# Fitting an antibody Fv to a HicB-like antitoxin

Our target was a HicB-like antitoxin domain-containing protein, with this sequence: MPHYLIEIFWSDEDDGYIATVPDLPGCSAWGKTQTEAAREIEPAMTAWIDACRKSGDPIPNPSTQARQAA

We started from this antibody Fv: VH: EVQLVESGGGLVQPGGSLRLSCAASGFDFRHREMNWVRQAPGKGLEWVSYISGTGSTIYYADSVKGRFTISRDNAKNSLYLQMNSLRAEDTAVYYCARERLGLGKAFVGHRFHYWGQGTLVTVSS VL: DIVMTQSPLSLPVTPGEPASISCRSSQSLVEILGNSYLDWYLQKPGQSPQLLIYLASNRASGVPDRFSGSGSGTDFTLKISRVEAEDVGVYYCMQSSRRSTFGQGTRLEIK

Let's begin with the site, numbering sequentially along each chain. Heavy-chain CDR-H3 formed backbone hydrogen bonds with the target's Gly26, Ser28 and Trp30, along a strand. Heavy-chain arginines met the acidic Glu13 and Asp14, while CDR-H2 covered the loop holding Pro22 and Pro25. Both chains reached the helix carrying Ala44 and Ala47.

Every structure and outcome here was computed, and none was measured.

## 1. Heavy-chain Y50F and S52W

The first trial paired Y50F with S52W in CDR-H2, where Tyr50 rested on the target's Pro25 and Ser52 on its Pro22. With these replacements, the predicted hold on the target loosened, so the starting Fv remained the working design.

Phe50 still met Pro25. Trp52 spread across target Thr20, Val21, Pro22 and Pro25 and hydrogen-bonded to the Pro22 backbone, but heavy-chain Thr57 lost its bond to Asp23. The bulky ring may have disturbed its neighbours, although the missing hydroxyl at position 50 could also have mattered.

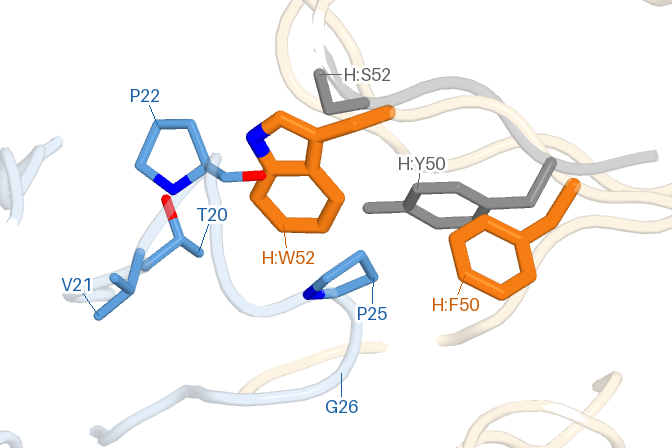
Heavy-chain S52W and Y50F beside target Thr20, Pro22 and Pro25, with old side chains gray, new ones orange and target residues blue. Here and below, any dashes link polar atoms that lie close in one sampled model; the text counts only contacts that most of the models share.

## 2. Heavy-chain H31R, V108L and H110Y

Next came H31R, V108L and H110Y. His31 had touched the target's Phe9, Val108 its Ala44, Ala47 and Trp48, and His110 its Pro25. Given these replacements, the model expected essentially unaltered binding, and they were set aside.

Arg31 kept Phe9 but sat near the target's like-charged Arg67. Leu108 let go of Trp48, while Tyr110 added Gly26. Gains and losses may have cancelled.

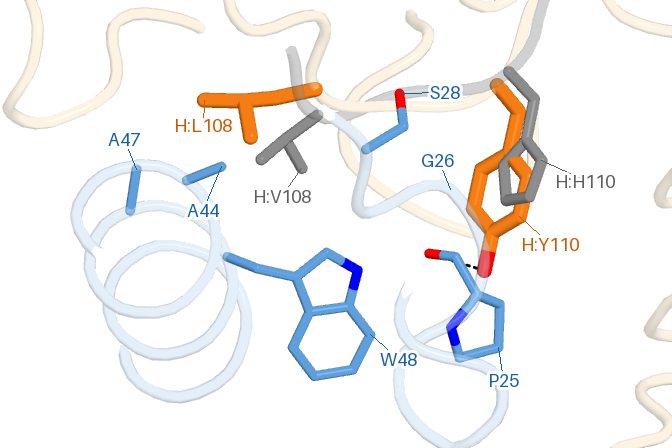
Heavy-chain V108L and H110Y near target Pro25, Gly26, Ala44, Ala47 and Trp48.

## 3. Heavy-chain V108L

What about V108L alone, replacing the valine that lay against target Ala44, Ala47 and Trp48? Binding was evaluated again, and the replacement neither helped nor hurt the prediction. Valine stayed.

Leu108 only grazed target Gly26, and heavy-chain Gly109 lost its backbone bond to that residue. Leucine apparently fitted the helix poorly, and the contacts did not explain why that cost so little.

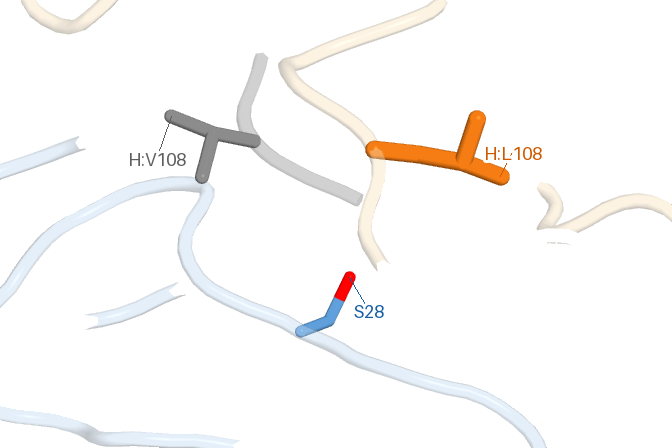
Heavy-chain V108L near target Ser28, with the old binder laid onto the new pose.

## 4. Heavy-chain R32G, Y50W and K105Y

This trial combined R32G, Y50W and K105Y. Arg32 had bonded to the target's Ser11 and Glu13, and Tyr50 had covered Pro25. Lys105 had touched Glu40 and paired its backbone with Trp30. Against the working design, the combination was predicted to bind worse, and we dropped it.

The pose shifted. Gly32 made no lasting contact, Trp50 stayed on Pro25, and Tyr105 moved to Ala44. The backbone bonds from heavy-chain residues 105 and 107 to the target strand both vanished. That loss plausibly hurt, though no single replacement could be blamed.

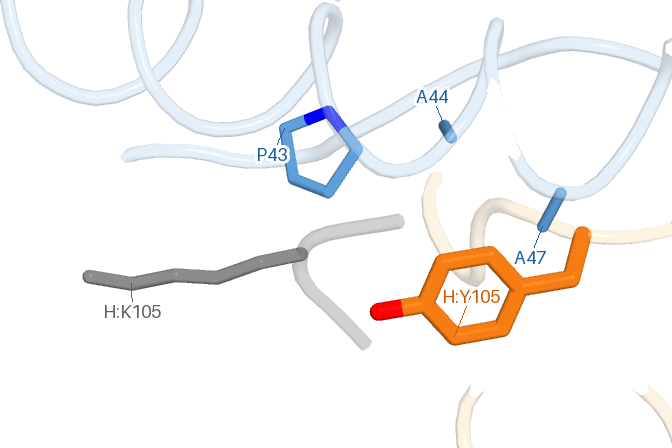
Heavy-chain K105Y near target Pro43, Ala44 and Ala47, with the old binder laid onto the new pose.

## 5. Heavy-chain V108I and light-chain Y37F

Here heavy-chain V108I came with light-chain Y37F. Val108 sat against target Ala44, Ala47 and Trp48, while Tyr37, in CDR-L1, only brushed Ala47. The predicted effect on affinity was beneficial, and the pair entered the working design.

Ile108 kept valine's partners and added Cys27, and Phe37 settled against Ala51. Isoleucine extends valine while keeping its branch near the backbone, and phenylalanine sheds tyrosine's hydroxyl. Both plausibly suited this nonpolar face, but we could not divide the credit.

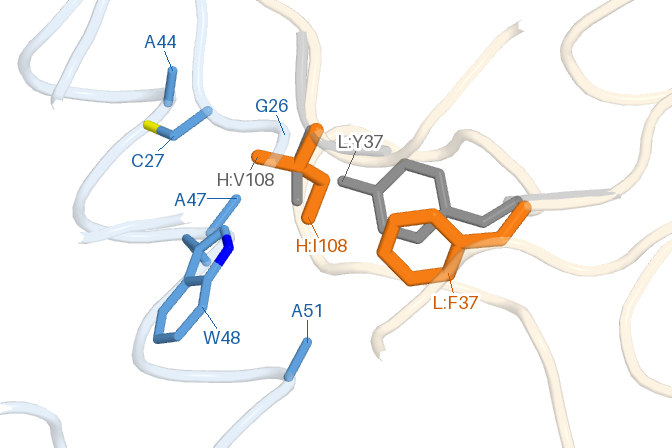
Heavy-chain V108I and light-chain Y37F beside target Cys27, Ala44, Ala47, Trp48 and Ala51.

## 6. Light-chain F37W

F37W then enlarged the ring lying on the target's Ala51. With tryptophan there, the modelled grip weakened, so we kept phenylalanine.

Trp37 touched the same alanine and found no new partner. The extra bulk may have been awkward to accommodate, but the contacts showed no clear cause.

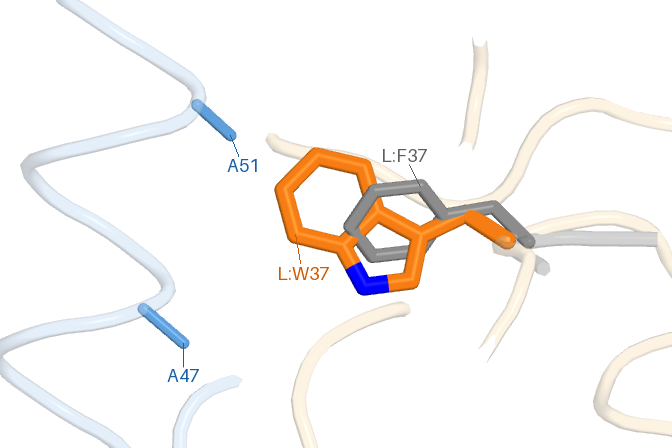
Light-chain F37W beside target Ala47 and Ala51.

## 7. Heavy-chain Y59D

Back in CDR-H2, Y59D exchanged a tyrosine resting on target Pro25 for a small acid. Given this replacement, the model expected improved binding, and we carried it forward.

Asp59 had no steady target contact, while light-chain Arg98 gained one with Ser55. Perhaps removing the ring let neighbouring loops settle differently. Notice that a contacting side chain proved dispensable.

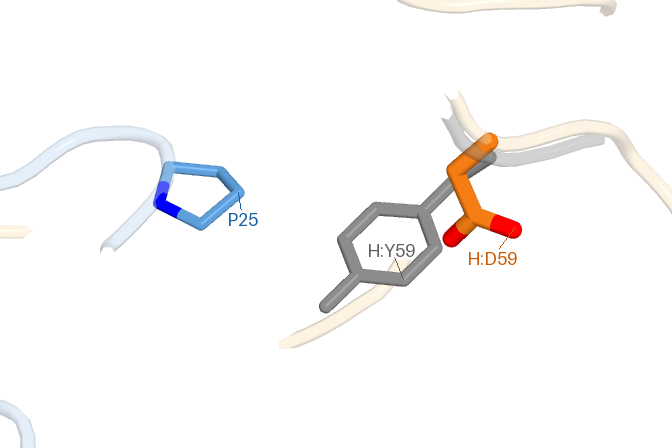
Heavy-chain Y59D near target Pro25.

## 8. Heavy-chain Y114R

Y114R changed a CDR-H3 tyrosine that both leaned on the target's Glu13 and hydrogen-bonded to it. On evaluation, it hurt predicted binding, and the tyrosine was retained.

Arg114 did form a salt bridge with Glu13, but the ring's packing was gone. Heavy-chain Arg98 and Arg100 already served that glutamate, so another positive charge probably offered less than the tyrosine had.

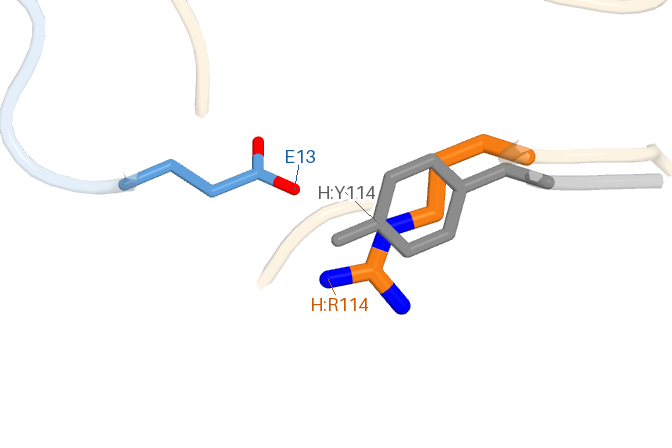
Heavy-chain Y114R beside target Glu13.

## 9. Heavy-chain H113D

Next door, H113D replaced a histidine with no steady target contact. Compared with the working design, the computed binding was worse, so His113 stayed.

Asp113 brought a negative charge close to target Glu13, and heavy-chain Tyr114 lost both its bond and its packing there. Repulsion was the likely cause, and salt bridges gained elsewhere did not compensate.

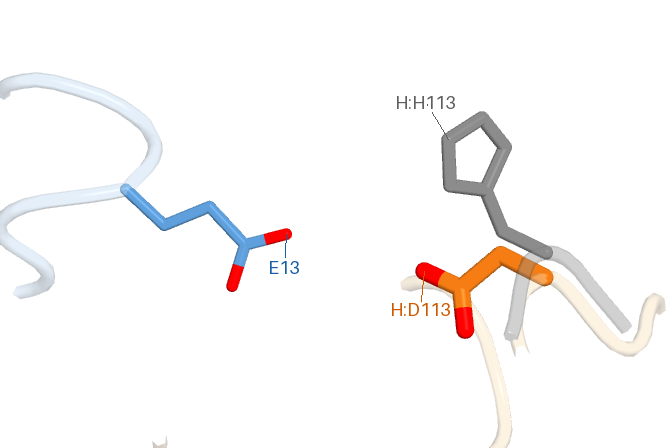
Heavy-chain H113D near target Glu13.

## 10. Heavy-chain D28T

In CDR-H1, D28T replaced an aspartate that made no lasting contact with the target. No appreciable effect on affinity was expected, and the working design stood.

Thr28 also stayed clear of the target, which presumably explained why the charge mattered so little.

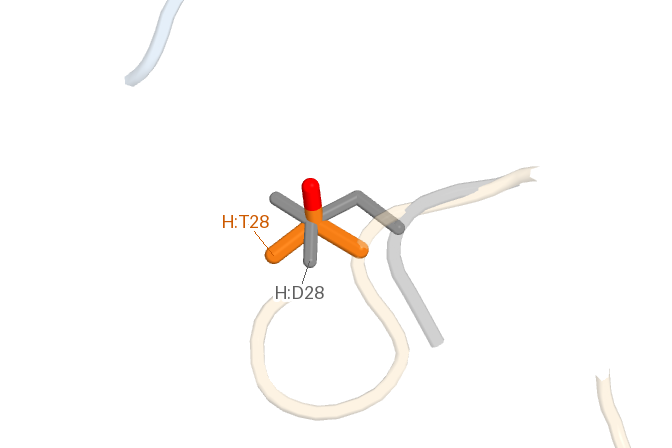
Heavy-chain D28T, with no target residue close enough to be drawn.

## 11. Heavy-chain Y50F and Y114H, light-chain L33Y

This trial joined heavy-chain Y50F and Y114H with light-chain L33Y. The old residues had met target Pro25, Glu13, and Pro43 with Ala47, respectively. With these replacements, the predicted hold loosened greatly, and none was kept.

Phe50 and Tyr33 retained their partners. His114 still hydrogen-bonded to Glu13 but no longer lay against it, echoing the packing lost with arginine. That may have contributed, though the contacts did not account for so large a drop.

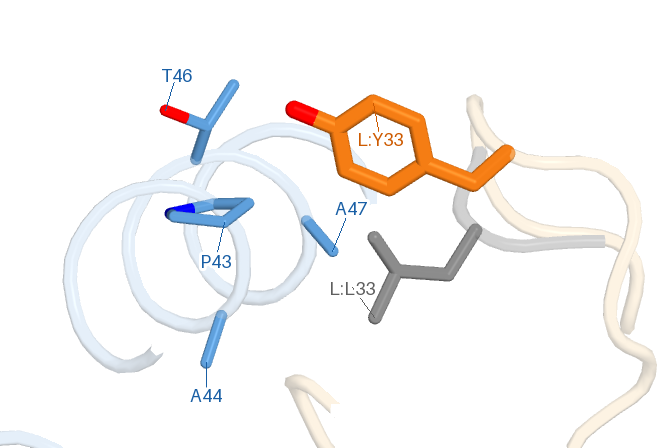
Light-chain L33Y beside target Pro43, Ala44, Thr46 and Ala47.

## 12. Heavy-chain Y50T and G104H

We then saw Y50T with G104H. Tyr50 covered target Pro25, and Gly104 only skimmed Trp30. Given this pair, the model expected diminished binding, and we left it behind.

Thr50 lost touch with the target, His104 still hardly reached Trp30, and heavy-chain Ala106 left Ala44. Aromatic rings stack well on proline, so losing one may have hurt, as might losing glycine's flexibility.

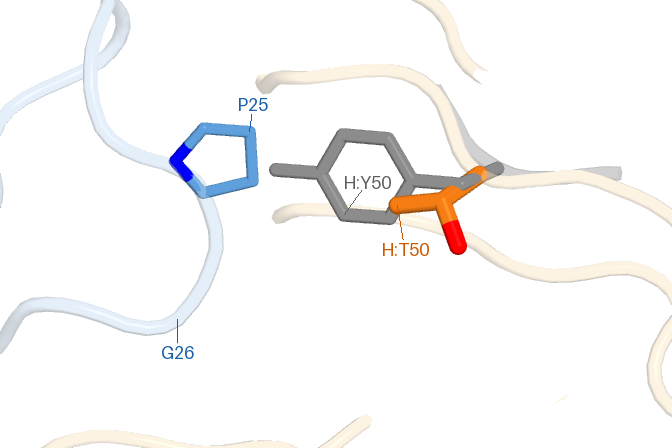
Heavy-chain Y50T near target Pro25 and Gly26.

## 13. Heavy-chain R32Y, T54N and F107S

Now consider R32Y, T54N and F107S. In the working design, Arg32 touched target Phe9 and bonded to Ser11, Thr54 grazed Glu7 and Pro22, and Phe107 paired its backbone with Ser28. Evaluated together, the replacements helped predicted binding, and all joined the working design.

Tyr32 lay against Phe9, giving up the Ser11 bond, and Asn54 rested on Pro22. Ser107 preserved the backbone bond, which required no ring. Nearby, heavy-chain Leu101 reached Thr20, Gly102 bonded to Ser28, and Lys105 leaned on Trp30. CDR-H3 may have seated more closely, but no replacement was tested alone.

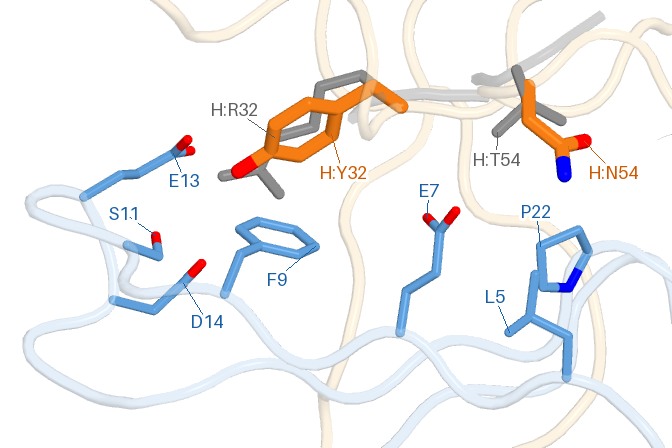
Heavy-chain R32Y and T54N near target Glu7, Phe9, Ser11 and Pro22.

## 14. Heavy-chain Y50R and light-chain R98Y

Heavy-chain Y50R was paired with light-chain R98Y. Tyr50 lay on target Pro25, while Arg98, in CDR-L3, touched Ser55 and formed a salt bridge with Asp57. Relative to the working design, predicted binding came out worse, and both original residues remained.

Arg50 scarcely met Pro25, and Tyr98 touched Asp57 without a charge to pair with it. Either loss could have explained the result.

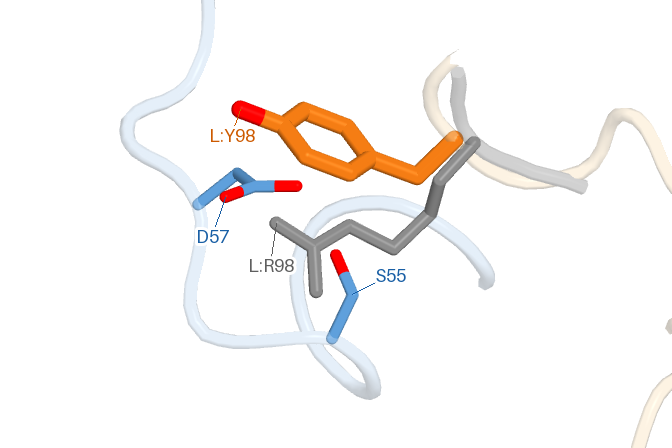
Light-chain R98Y beside target Ser55 and Asp57.

## 15. Heavy-chain T57I

T57I replaced a CDR-H2 threonine that touched target Pro25 and hydrogen-bonded to the Pro22 backbone. The expected effect on affinity was detrimental, so threonine stayed.

Ile57 contacted Asp23 and Pro25 but had no hydroxyl for the bond, and heavy-chain Ser52 and Asn54 both slipped off Pro22. That small polar group had probably anchored the loop.

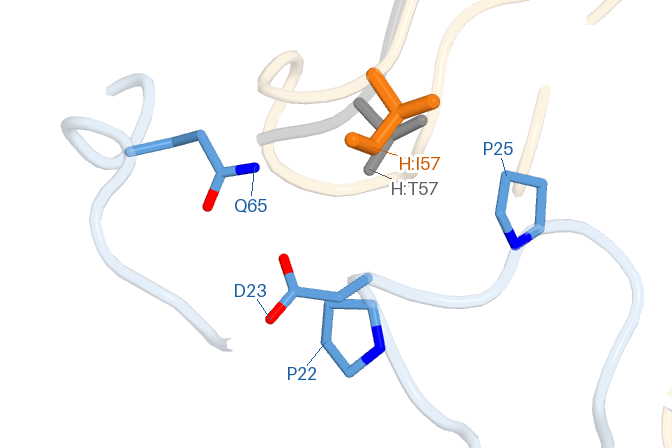
Heavy-chain T57I beside target Pro22, Asp23 and Pro25.

## What this target wanted

The best design overall carried heavy-chain R32Y, T54N, Y59D, F107S and V108I, plus light-chain Y37F. Its modelled interface was confident, and it was predicted to bind far better than the start.

Here is its sequence: VH: EVQLVESGGGLVQPGGSLRLSCAASGFDFRHYEMNWVRQAPGKGLEWVSYISGNGSTIDYADSVKGRFTISRDNAKNSLYLQMNSLRAEDTAVYYCARERLGLGKASIGHRFHYWGQGTLVTVSS VL: DIVMTQSPLSLPVTPGEPASISCRSSQSLVEILGNSFLDWYLQKPGQSPQLLIYLASNRASGVPDRFSGSGSGTDFTLKISRVEAEDVGVYYCMQSSRRSTFGQGTRLEIK

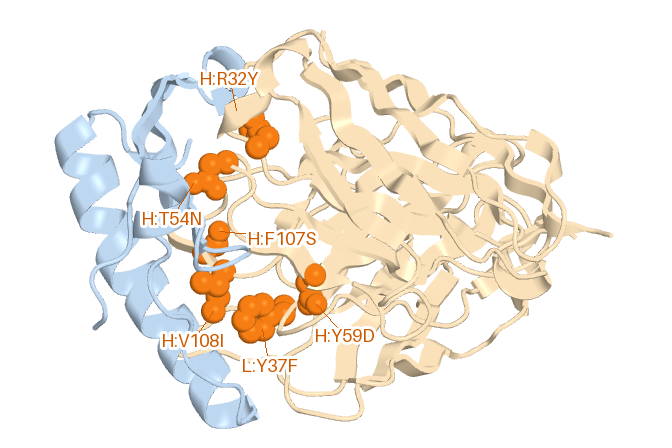
The whole final complex, with the target pale blue, the binder pale orange and side chains that differ from the start as orange spheres.

The predictions favored a CDR-H3 whose backbone, at heavy-chain 105, 107 and 109, paired with target Trp30, Ser28 and Gly26, with serine sufficient at 107. Against the alanine-rich helix, they favored moderate nonpolar side chains: heavy-chain Ile108 together with light-chain Phe37, rather than tryptophan at 37.

Around the target's Glu13, the favored arrangement kept heavy-chain Arg98, Arg100 and Tyr114, and avoided an acid at 113 or another arginine at 114. At the proline loop, it kept the hydroxyl of heavy-chain Thr57 and preferred aspartate to tyrosine at 59.

Evidence from combined replacements was less certain. It supported heavy-chain Tyr32 on target Phe9 and light-chain Arg98 opposite Asp57, and warned against tryptophan at heavy-chain 52. Every trial that replaced heavy-chain Tyr50 fared worse, though always alongside other changes. Above all, the predictions favored preserving the strand pairing and polar anchors over simply adding bulk.